Researcher: The target is a bacterial DUF4258 domain-containing protein.

Target sequence: MQTDDIENCILNGEILEEYLDDYPYCSYLILGLTTKSEKLHVVCGIGDNKLWIITAYFPSLDKWDNNFKERKEQ

Starting antibody Fv: VH: QVQLVQSGAEVKKPGSSVKVSCKASGYTNGVRYIHWVRQAPGQGLEWMGEIFEDNDKTDYNQRFKGRVTITADESTSTAYMELSSLRSEDTAVYYCARGPHFPGTAFDIWGQGTLVTVSS VL: DIVMTQTPLSLSVTPGQPASISCRSSQSLLFVNGNSLLHWYLQKPGQSPQLLIYEASNRFSGVPDRFSGSGSGTDFTLKISRVEAEDVGVYYCMQGLQLPYTFGQGTKLEIK

Predicted structure:
């Protein structure tokens, strides 16, 4: 996973979840694609007029449904 | 309002293992870190390790030399810490705690603690 | 490992008087965003630790404003402007910059 993959995910992706109780800044889970069209999750924060990349990972069907948009229950 | 509820006290013999559970209850929005911290009687706090629940990524305090294993079961909102090859000096209260997505940030919610007593 | 050193290890305070606790790290705790990854917890008798201050100076939600944190880099201070009976317990600093995360030895605060 390269910096370009994360940038592509953020720029062209969609926000799935908001973590408004995170600190020091609110953070957001973004679903998007790598430069090779692989599904990617990125968690980022927004604060001090900057975007903070917190973590990035390839989502697993063990924990996520369908198009990696909703968490599996039970 | 999120709470972390841990399993009950245990008495163990040297050389055995213990597995402590930590169940999240109430509204939990998104994946966060779960940390494990222990406190020997009359002593301070010692960080043991963490798990990022979305991808099960773990990091451990190397002081435990592979004796600690942290896992999570998303279907039950429960994290587990297993400590193997128990010694008398492992007698302690074991806490789970939640931290936000930002690594190295403070732990805002703590479990009630689980006393593990190791004696022959 | 980053060593965290608290002073004093014990302190006895008359109600209504101020208290000050020092925490020093063996390495700078400054993060790239300009904040120091130094946190303060209180453990009241028989209870789990609770968060007081995060990132050196930010009071956590619900913490009374008589608690304040200051410092940067390696030297940090927790102050209580007027100690009350419910402030009794052990205060711990913790660093979050580098694995393994480490705590100070604790400072026991008592009322005299």
């Amino acid at each position: 996973m390269q910096t370009d993959d994360i940038e592509n995910c953020i720029l062209n992706g969609e926000i799935l979840e908001e973590y408004l109780d995170d600190y020091p800044y609110c953070s957001y889970l973004i679903l998007g694609l790598t430069t090779k069209s692989e599904k990617l999750h990125v968690v980022c924060g927004i604060g001090d007029n900057k975007l903070w990349i917190i973590t990035a990972y390839f989502p697993s069907l063990d924990k996520w449904d369908n198009n990696f948009k909703e968490r599996k229950e039970q | 309002q999120v709470q972390l509820v841990q399993s009950g006290a245990e008495v163990k013999k040297p050389g055995s293992s213990v597995k402590v559970s930590c169940k999240a209850s109430g509204y939990t929005n998104g994946v966060r870190y779960i940390h494990w911290v222990r406190q020997a009687p009359g002593q301070g706090l010692e960080w043991m390790g963490e798990i990022f629940e979305d991808n099960d990524k773990t990091d451990y305090n190397q002081r435990f030399k592979g004796r600690v294993t942290i896992t999570a079961d998303e279907s039950t909102s429960t994290a587990y810490m297993e400590l193997s090859s128990l010694r008398s000096e492992d007698t302690a209260v074991y806490y789970c705690a939640r931290g936000p997505h930002f690594p190295g940030t403070a732990f805002d919610i703590w479990g009630q603690g689980t006393l593990v007593t190791v004696s022959s | 490992d980053i060593v965290m050193t608290q002073t004093p290890l014990s302190l006895s305070v008359t109600p209504g008087q101020p208290a000050s606790i020092s925490c020093r790290s063996s390495q700078s705790l400054l993060f790239v965003n300009g904040n120091s990854l130094l946190h303060w917890y209180l453990q009241k008798p028989g209870q789990s630790p609770q968060l007081l201050i995060y990132e050196a100076s930010n009071r956590f939600s619900g913490v009374p404003d008589r608690f304040s944190g200051s410092g940067s880099g390696t030297d940090f201070t927790l102050k209580i402007s007027r100690v009350e009976a419910e402030d009794v317990g052990v205060y711990y600093c913790m660093q979050g910059l580098q694995l393994p995360y480490t705590f100070g030895q604790g400072t026991k605060l008592e009322i005299k």

Modeller: The structures are computed rather than measured, so every effect on binding is a prediction.

Researcher: Numbering each chain sequentially, with H: and L: for the antibody's heavy and light chains and no prefix for the target, what does H:H101K in CDR-H3 do?

Modeller: Predicted affinity is far lower. H:His101 rests against Tyr19, Asp22, Val43 and Ile54 and hydrogen-bonds to Asp22. Lysine yields no reliable pose, so I can only infer that a flexible, charged chain suits this partly hydrophobic site poorly.

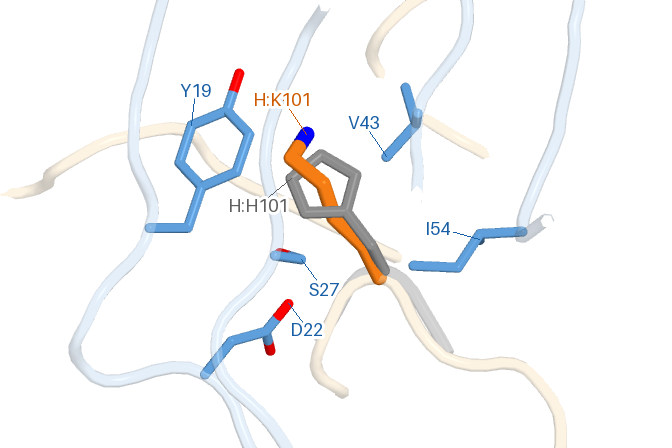
H:H101K, with the old side chain gray, the new one orange, and target residues Tyr19, Asp22, Ser27, Val43 and Ile54 blue. Only one of the repeated predictions is pictured each time, with dashes for its possible hydrogen bonds; only those that persist from model to model count as bonds in the text.

Researcher: What about H:F52W in CDR-H2?

Modeller: Predicted affinity is about the same. The larger ring keeps phenylalanine's contact with Thr55 and reaches Ile54, while H:Glu74 loses its salt bridge to Arg71. The start remains the running best.

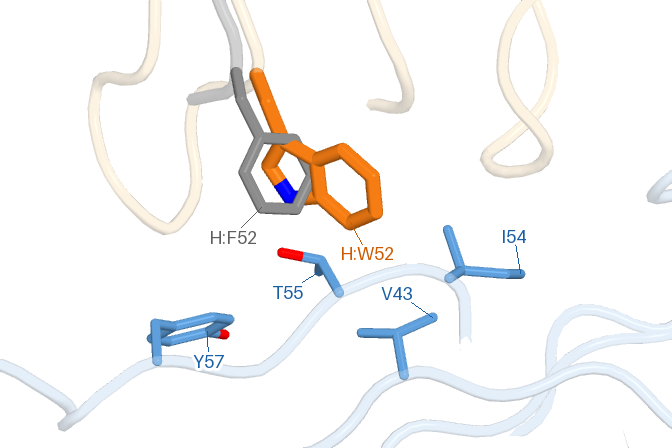
H:F52W beside Val43, Ile54, Thr55 and Tyr57.

Researcher: And H:H101L?

Modeller: It underperforms in silico, with no dependable placement. Leucine could suit Val43 and Ile54, but its side chain cannot reproduce histidine's hydrogen bond to Asp22, so hydrophobicity alone seems insufficient.

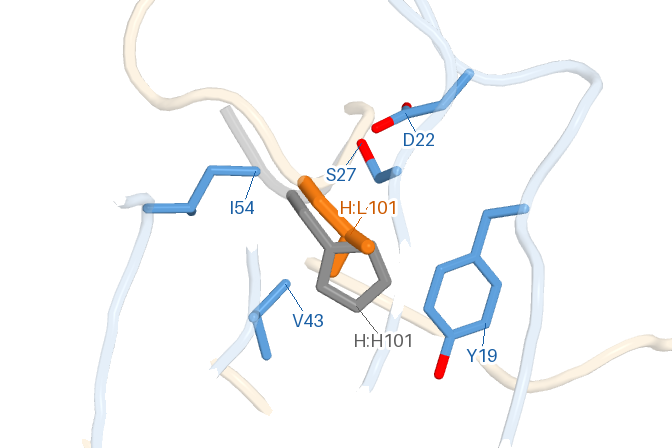
H:H101L among Tyr19, Asp22, Val43 and Ile54.

Researcher: How does the neighbouring replacement H:F102M fare?

Modeller: It is expected to reduce affinity. H:Phe102 lies against Pro24, Tyr25 and Ile54. The methionine variant's pose is uncertain, but a flat ring plausibly fits that surface better than a flexible chain.

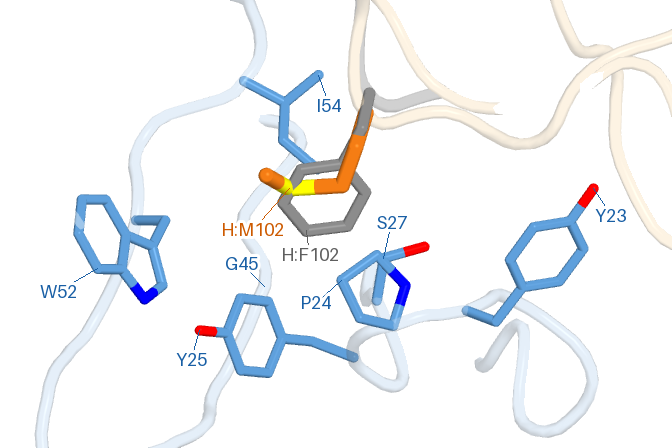
H:F102M with nearby Pro24, Tyr25 and Ile54.

Researcher: What happens with H:A106G, also in CDR-H3?

Modeller: Predicted affinity is higher, making this the running best. Glycine keeps alanine's backbone hydrogen bond to Tyr23, and L:Leu51 now meets that tyrosine too. Removing the methyl may let Tyr23 settle more closely between the two chains.

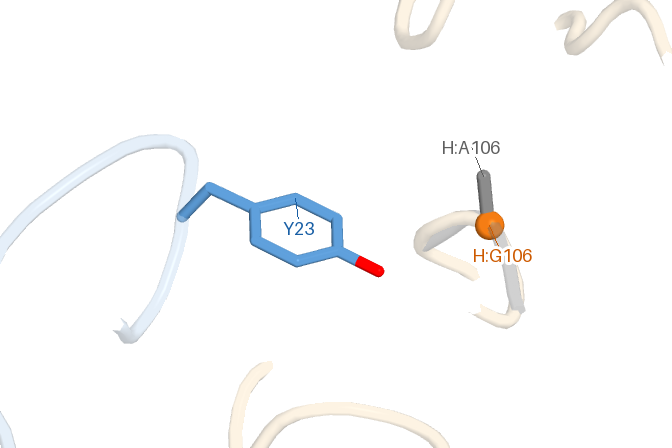
H:A106G next to Tyr23.

Researcher: Suppose H:N29F in CDR-H1 comes together with H:T105S in CDR-H3?

Modeller: The pair underperforms badly in silico. H:Asn29 contacts Glu17 and Tyr19, whereas phenylalanine only grazes Arg71. Serine keeps threonine's contact with Tyr23. Despite some new contacts elsewhere, H:Arg98 loses its salt bridge to Asp21 and H:Pro100 leaves Asp22. This variant alone cannot apportion the blame.

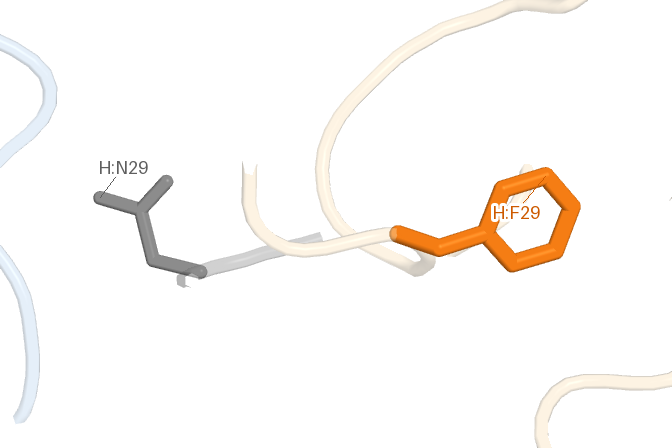
H:N29F in the double variant, with the old binder overlaid on the new pose and no target residue near enough to draw.

Researcher: What does H:D54A in CDR-H2 do?

Modeller: It leaves predicted affinity essentially unchanged and is not kept. Alanine still touches Tyr57 but gives up aspartate's hydrogen bond to it and the salt bridge to Arg71. Those polar bonds may only just repay the cost of shedding water.

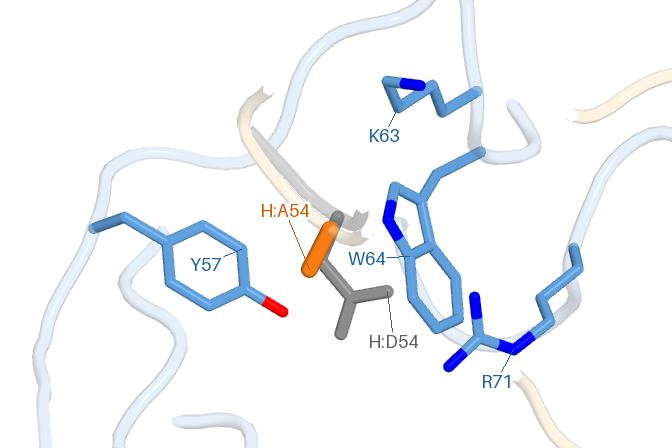
H:D54A with Tyr57, Lys63, Trp64 and Arg71.

Researcher: And H:N29F by itself?

Modeller: Predicted affinity is lower. Phenylalanine again abandons Glu17 and Tyr19, and the salt bridges from H:Arg98 to Asp21 and H:Asp54 to Arg71 disappear. A small polar residue seems to fit better here. The drop is milder than the pair's, suggesting that H:T105S adds a cost in that combination.

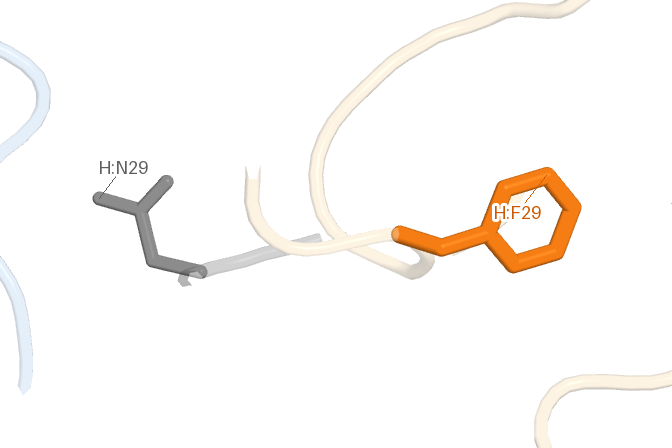
H:N29F alone, with the old binder overlaid on the new pose and no target residue near enough to draw.

Researcher: How about H:G106S?

Modeller: It is expected to reduce affinity sharply. Glycine bonds to Tyr23 through its backbone, while serine gives no trustworthy pose. Since glycine also outperforms alanine, there is probably little room for any side chain.

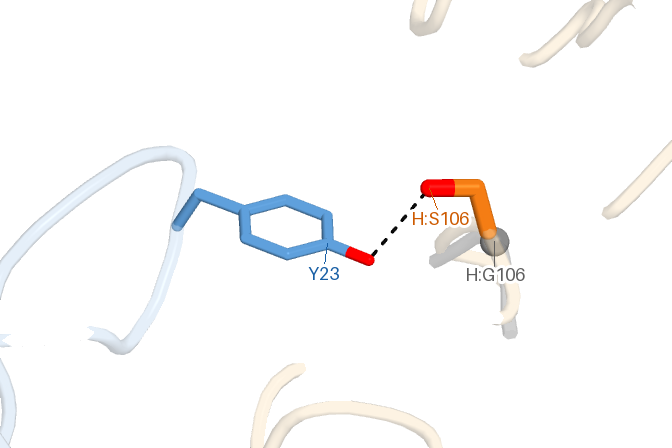
H:G106S next to Tyr23.

Researcher: What of H:G30V in CDR-H1?

Modeller: This variant underperforms in silico. Valine presses against Arg71, which glycine hardly reaches, but H:Asn29 loses Glu17, H:Arg32 loses Tyr19 and H:Phe52 loses Tyr57. The branched side chain may shift the loop and disturb its neighbours.

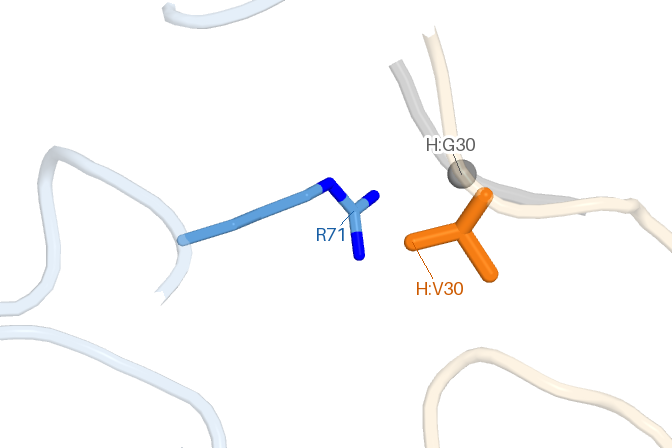
H:G30V beside Arg71.

Researcher: And H:R32K, in the same loop?

Modeller: Predicted affinity is lower. Lysine preserves the salt bridges to Asp21 and Asp22, but leans on Asp22 instead of Tyr19. Charge seems to be only part of the job, with arginine's flat guanidinium group better suited to the tyrosine ring.

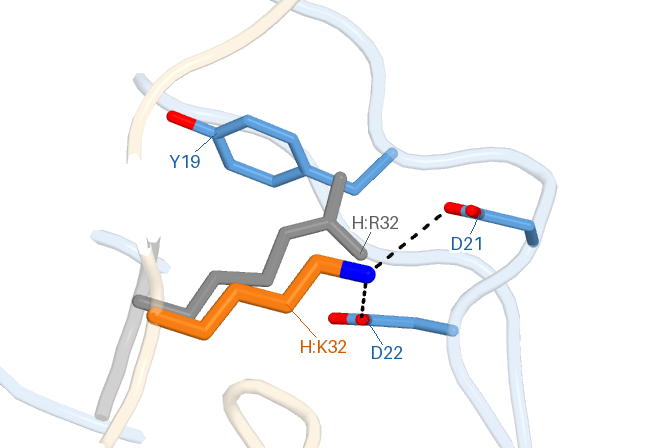
H:R32K with Tyr19, Asp21 and Asp22.

Researcher: How does H:T105R fare?

Modeller: It outperforms the running best by a wide margin in silico and is carried forward with H:A106G. Threonine touches only Tyr23, whereas arginine spans Tyr23 and Pro24, and H:Phe102 gains Tyr23 too. Broader coverage of this target loop apparently outweighs losing the H:Pro100 contact with Asp22 and the H:Asp108 backbone hydrogen bond to Tyr23. No new salt bridge appears.

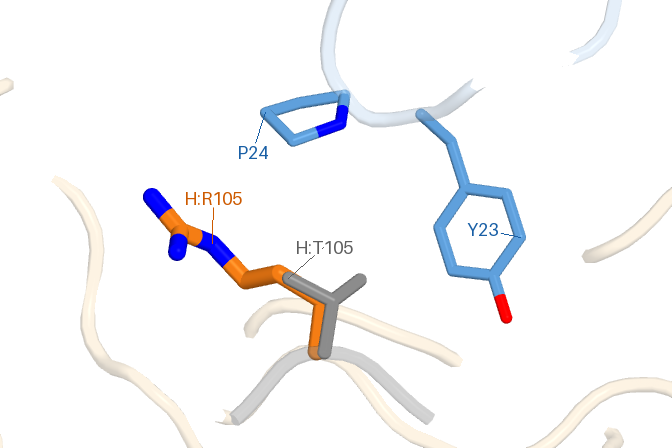
H:T105R beside Tyr23 and Pro24.

Researcher: What happens with H:F102Q?

Modeller: Predicted affinity is much lower. Phenylalanine now contacts Tyr23, Pro24, Tyr25, Trp52 and Ile54. Glutamine retains Pro24 and Ile54 and hydrogen-bonds to the Tyr25 backbone, but loses the packing against the aromatic residues. As with methionine, the missing ring is the likely cause.

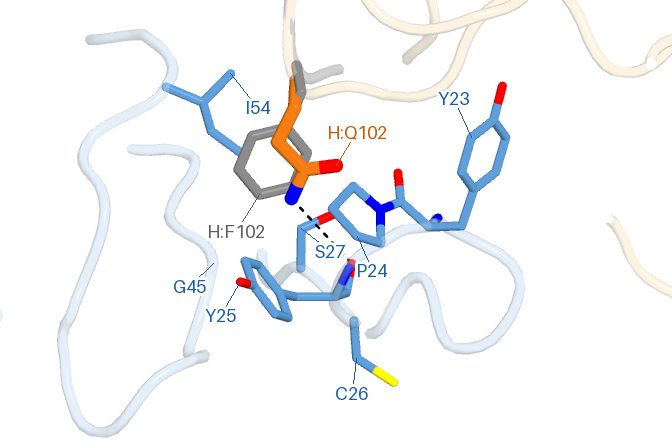
H:F102Q among Tyr23, Pro24, Tyr25 and Ile54.

Researcher: What about H:F107L in CDR-H3 with L:N33P in CDR-L1?

Modeller: Together they are expected to reduce affinity greatly. L:Asn33 hydrogen-bonds to Tyr25 and rests on Trp52, while proline holds no lasting contact. Either residue at H:107 merely brushes Tyr23, and L:Leu51 loses that tyrosine. Proline lacks the amide and may distort its loop, but neither replacement is isolated.

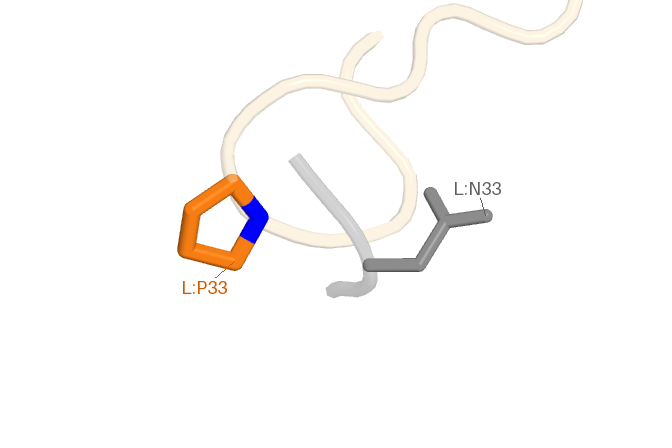
L:N33P, with the old binder overlaid on the new pose and no target residue near enough to draw.

Researcher: And H:R32F?

Modeller: It underperforms severely in silico. Phenylalanine keeps the Tyr19 contact but forfeits the salt bridges to Asp21 and Asp22. Taken with lysine's smaller loss, this suggests that positive charge matters most, with arginine supplying the packing as well.

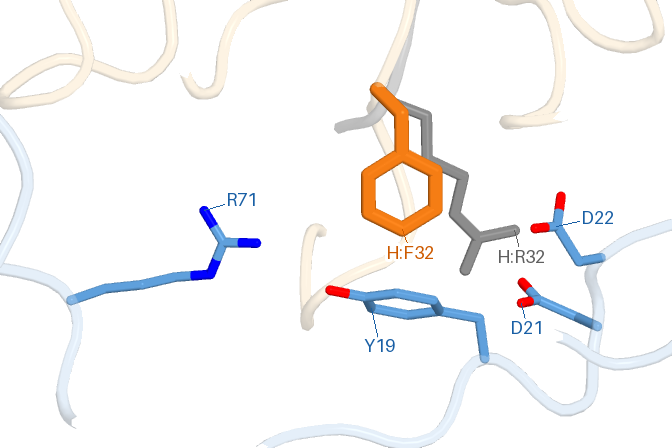
H:R32F with Tyr19, Asp21, Asp22 and Arg71.

Researcher: What about H:E53D in CDR-H2 with H:F107V in CDR-H3?

Modeller: The pair is expected to enhance affinity, and both join the running best. Aspartate keeps glutamate's backbone hydrogen bond to Lys63 and adds a salt bridge to Arg71. Valine, like phenylalanine, scarcely reaches Tyr23. The backbone bond to Tyr23 passes from H:Gly106 to H:Arg105, and H:Asn29 gains a bond to the Glu18 backbone. The salt bridge may help, but neither replacement can take sole credit.

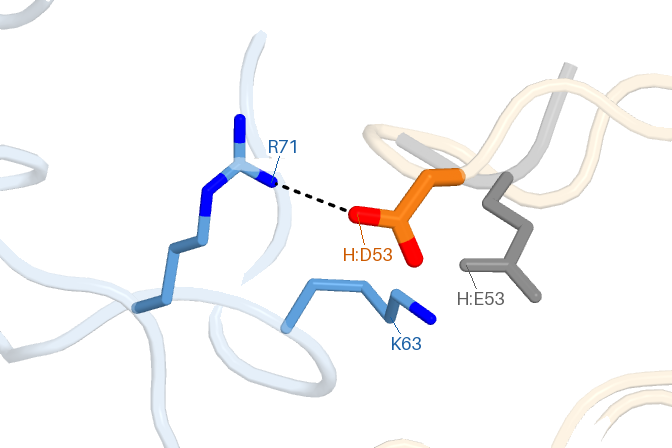
H:E53D beside Lys63 and Arg71.

Researcher: What does H:H101T do?

Modeller: Predicted affinity is far lower. Threonine retains histidine's contacts, including hydrogen bonds to Asp22 and Ser27, so those do not explain it. However, H:Arg32 loses its salt bridges to Asp21 and Asp22 and sits near the like-charged Arg71. Histidine's polar ring may organize this region in a way that lysine, leucine and threonine cannot.

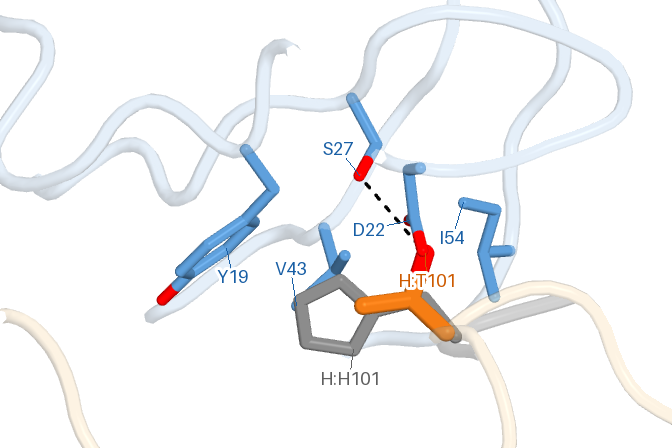
H:H101T among Tyr19, Asp22, Ser27, Val43 and Ile54.

Researcher: And H:D56Y in CDR-H2?

Modeller: It underperforms in silico. Aspartate lies against Lys63 and forms a salt bridge with it, whereas tyrosine only skims it. H:Asp53 picks up a bridge to Lys63, apparently without making up the loss.

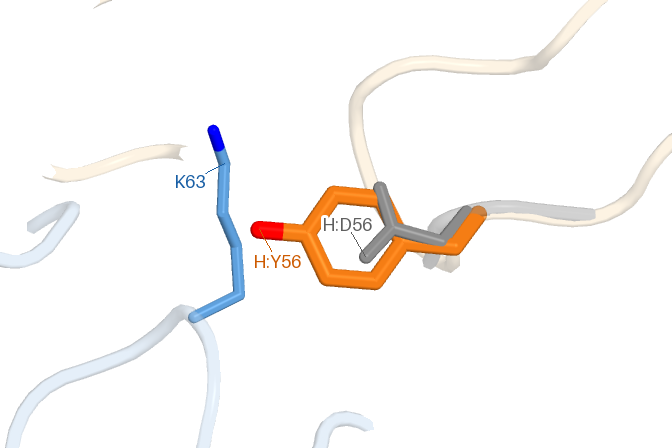
H:D56Y next to Lys63.

Researcher: Which design is best overall?

Modeller: The one carrying H:E53D, H:T105R, H:A106G and H:F107V. Its predicted affinity is far higher than the start's, and its interface is modelled with confidence.

Final sequence: VH: QVQLVQSGAEVKKPGSSVKVSCKASGYTNGVRYIHWVRQAPGQGLEWMGEIFDDNDKTDYNQRFKGRVTITADESTSTAYMELSSLRSEDTAVYYCARGPHFPGRGVDIWGQGTLVTVSS VL: DIVMTQTPLSLSVTPGQPASISCRSSQSLLFVNGNSLLHWYLQKPGQSPQLLIYEASNRFSGVPDRFSGSGSGTDFTLKISRVEAEDVGVYYCMQGLQLPYTFGQGTKLEIK

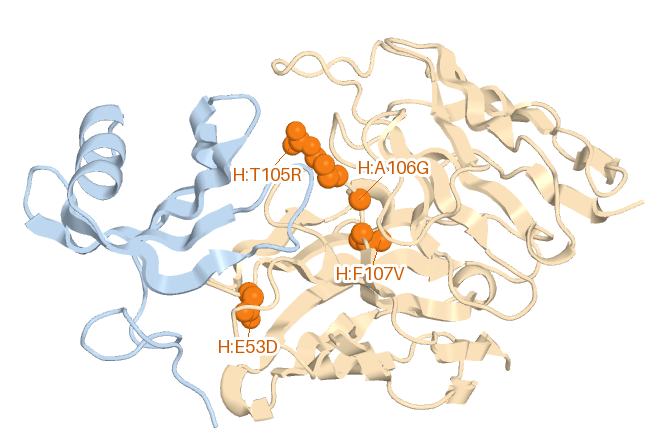
The final complex, with the target pale blue, the binder pale orange and side chains that differ from the start as orange spheres.

Researcher: So what does this target want from a binder?

Modeller: The predictions favor a close fit around the target loop from Asp21 to Tyr25. Its acidic end calls for arginine at H:32, which bridges Asp21 and Asp22 while resting on Tyr19, and histidine at H:101, which combines hydrogen bonding with packing against Val43 and Ile54. Its ring-rich end favors phenylalanine at H:102, the long arginine at H:105 and glycine at H:106, with the light chain closing around Tyr23.

At the basic patch of Lys63 and Arg71, the predictions favor aspartate at H:56 and possibly H:53, whose gain is seen only alongside valine at H:107. Tryptophan at H:52 and alanine at H:54 are tolerated without benefit. The models argue against bulk at H:29 or H:30, a side chain at H:106, losing the charge at H:32, replacing the rings at H:101 and H:102 and, less certainly, proline at L:33.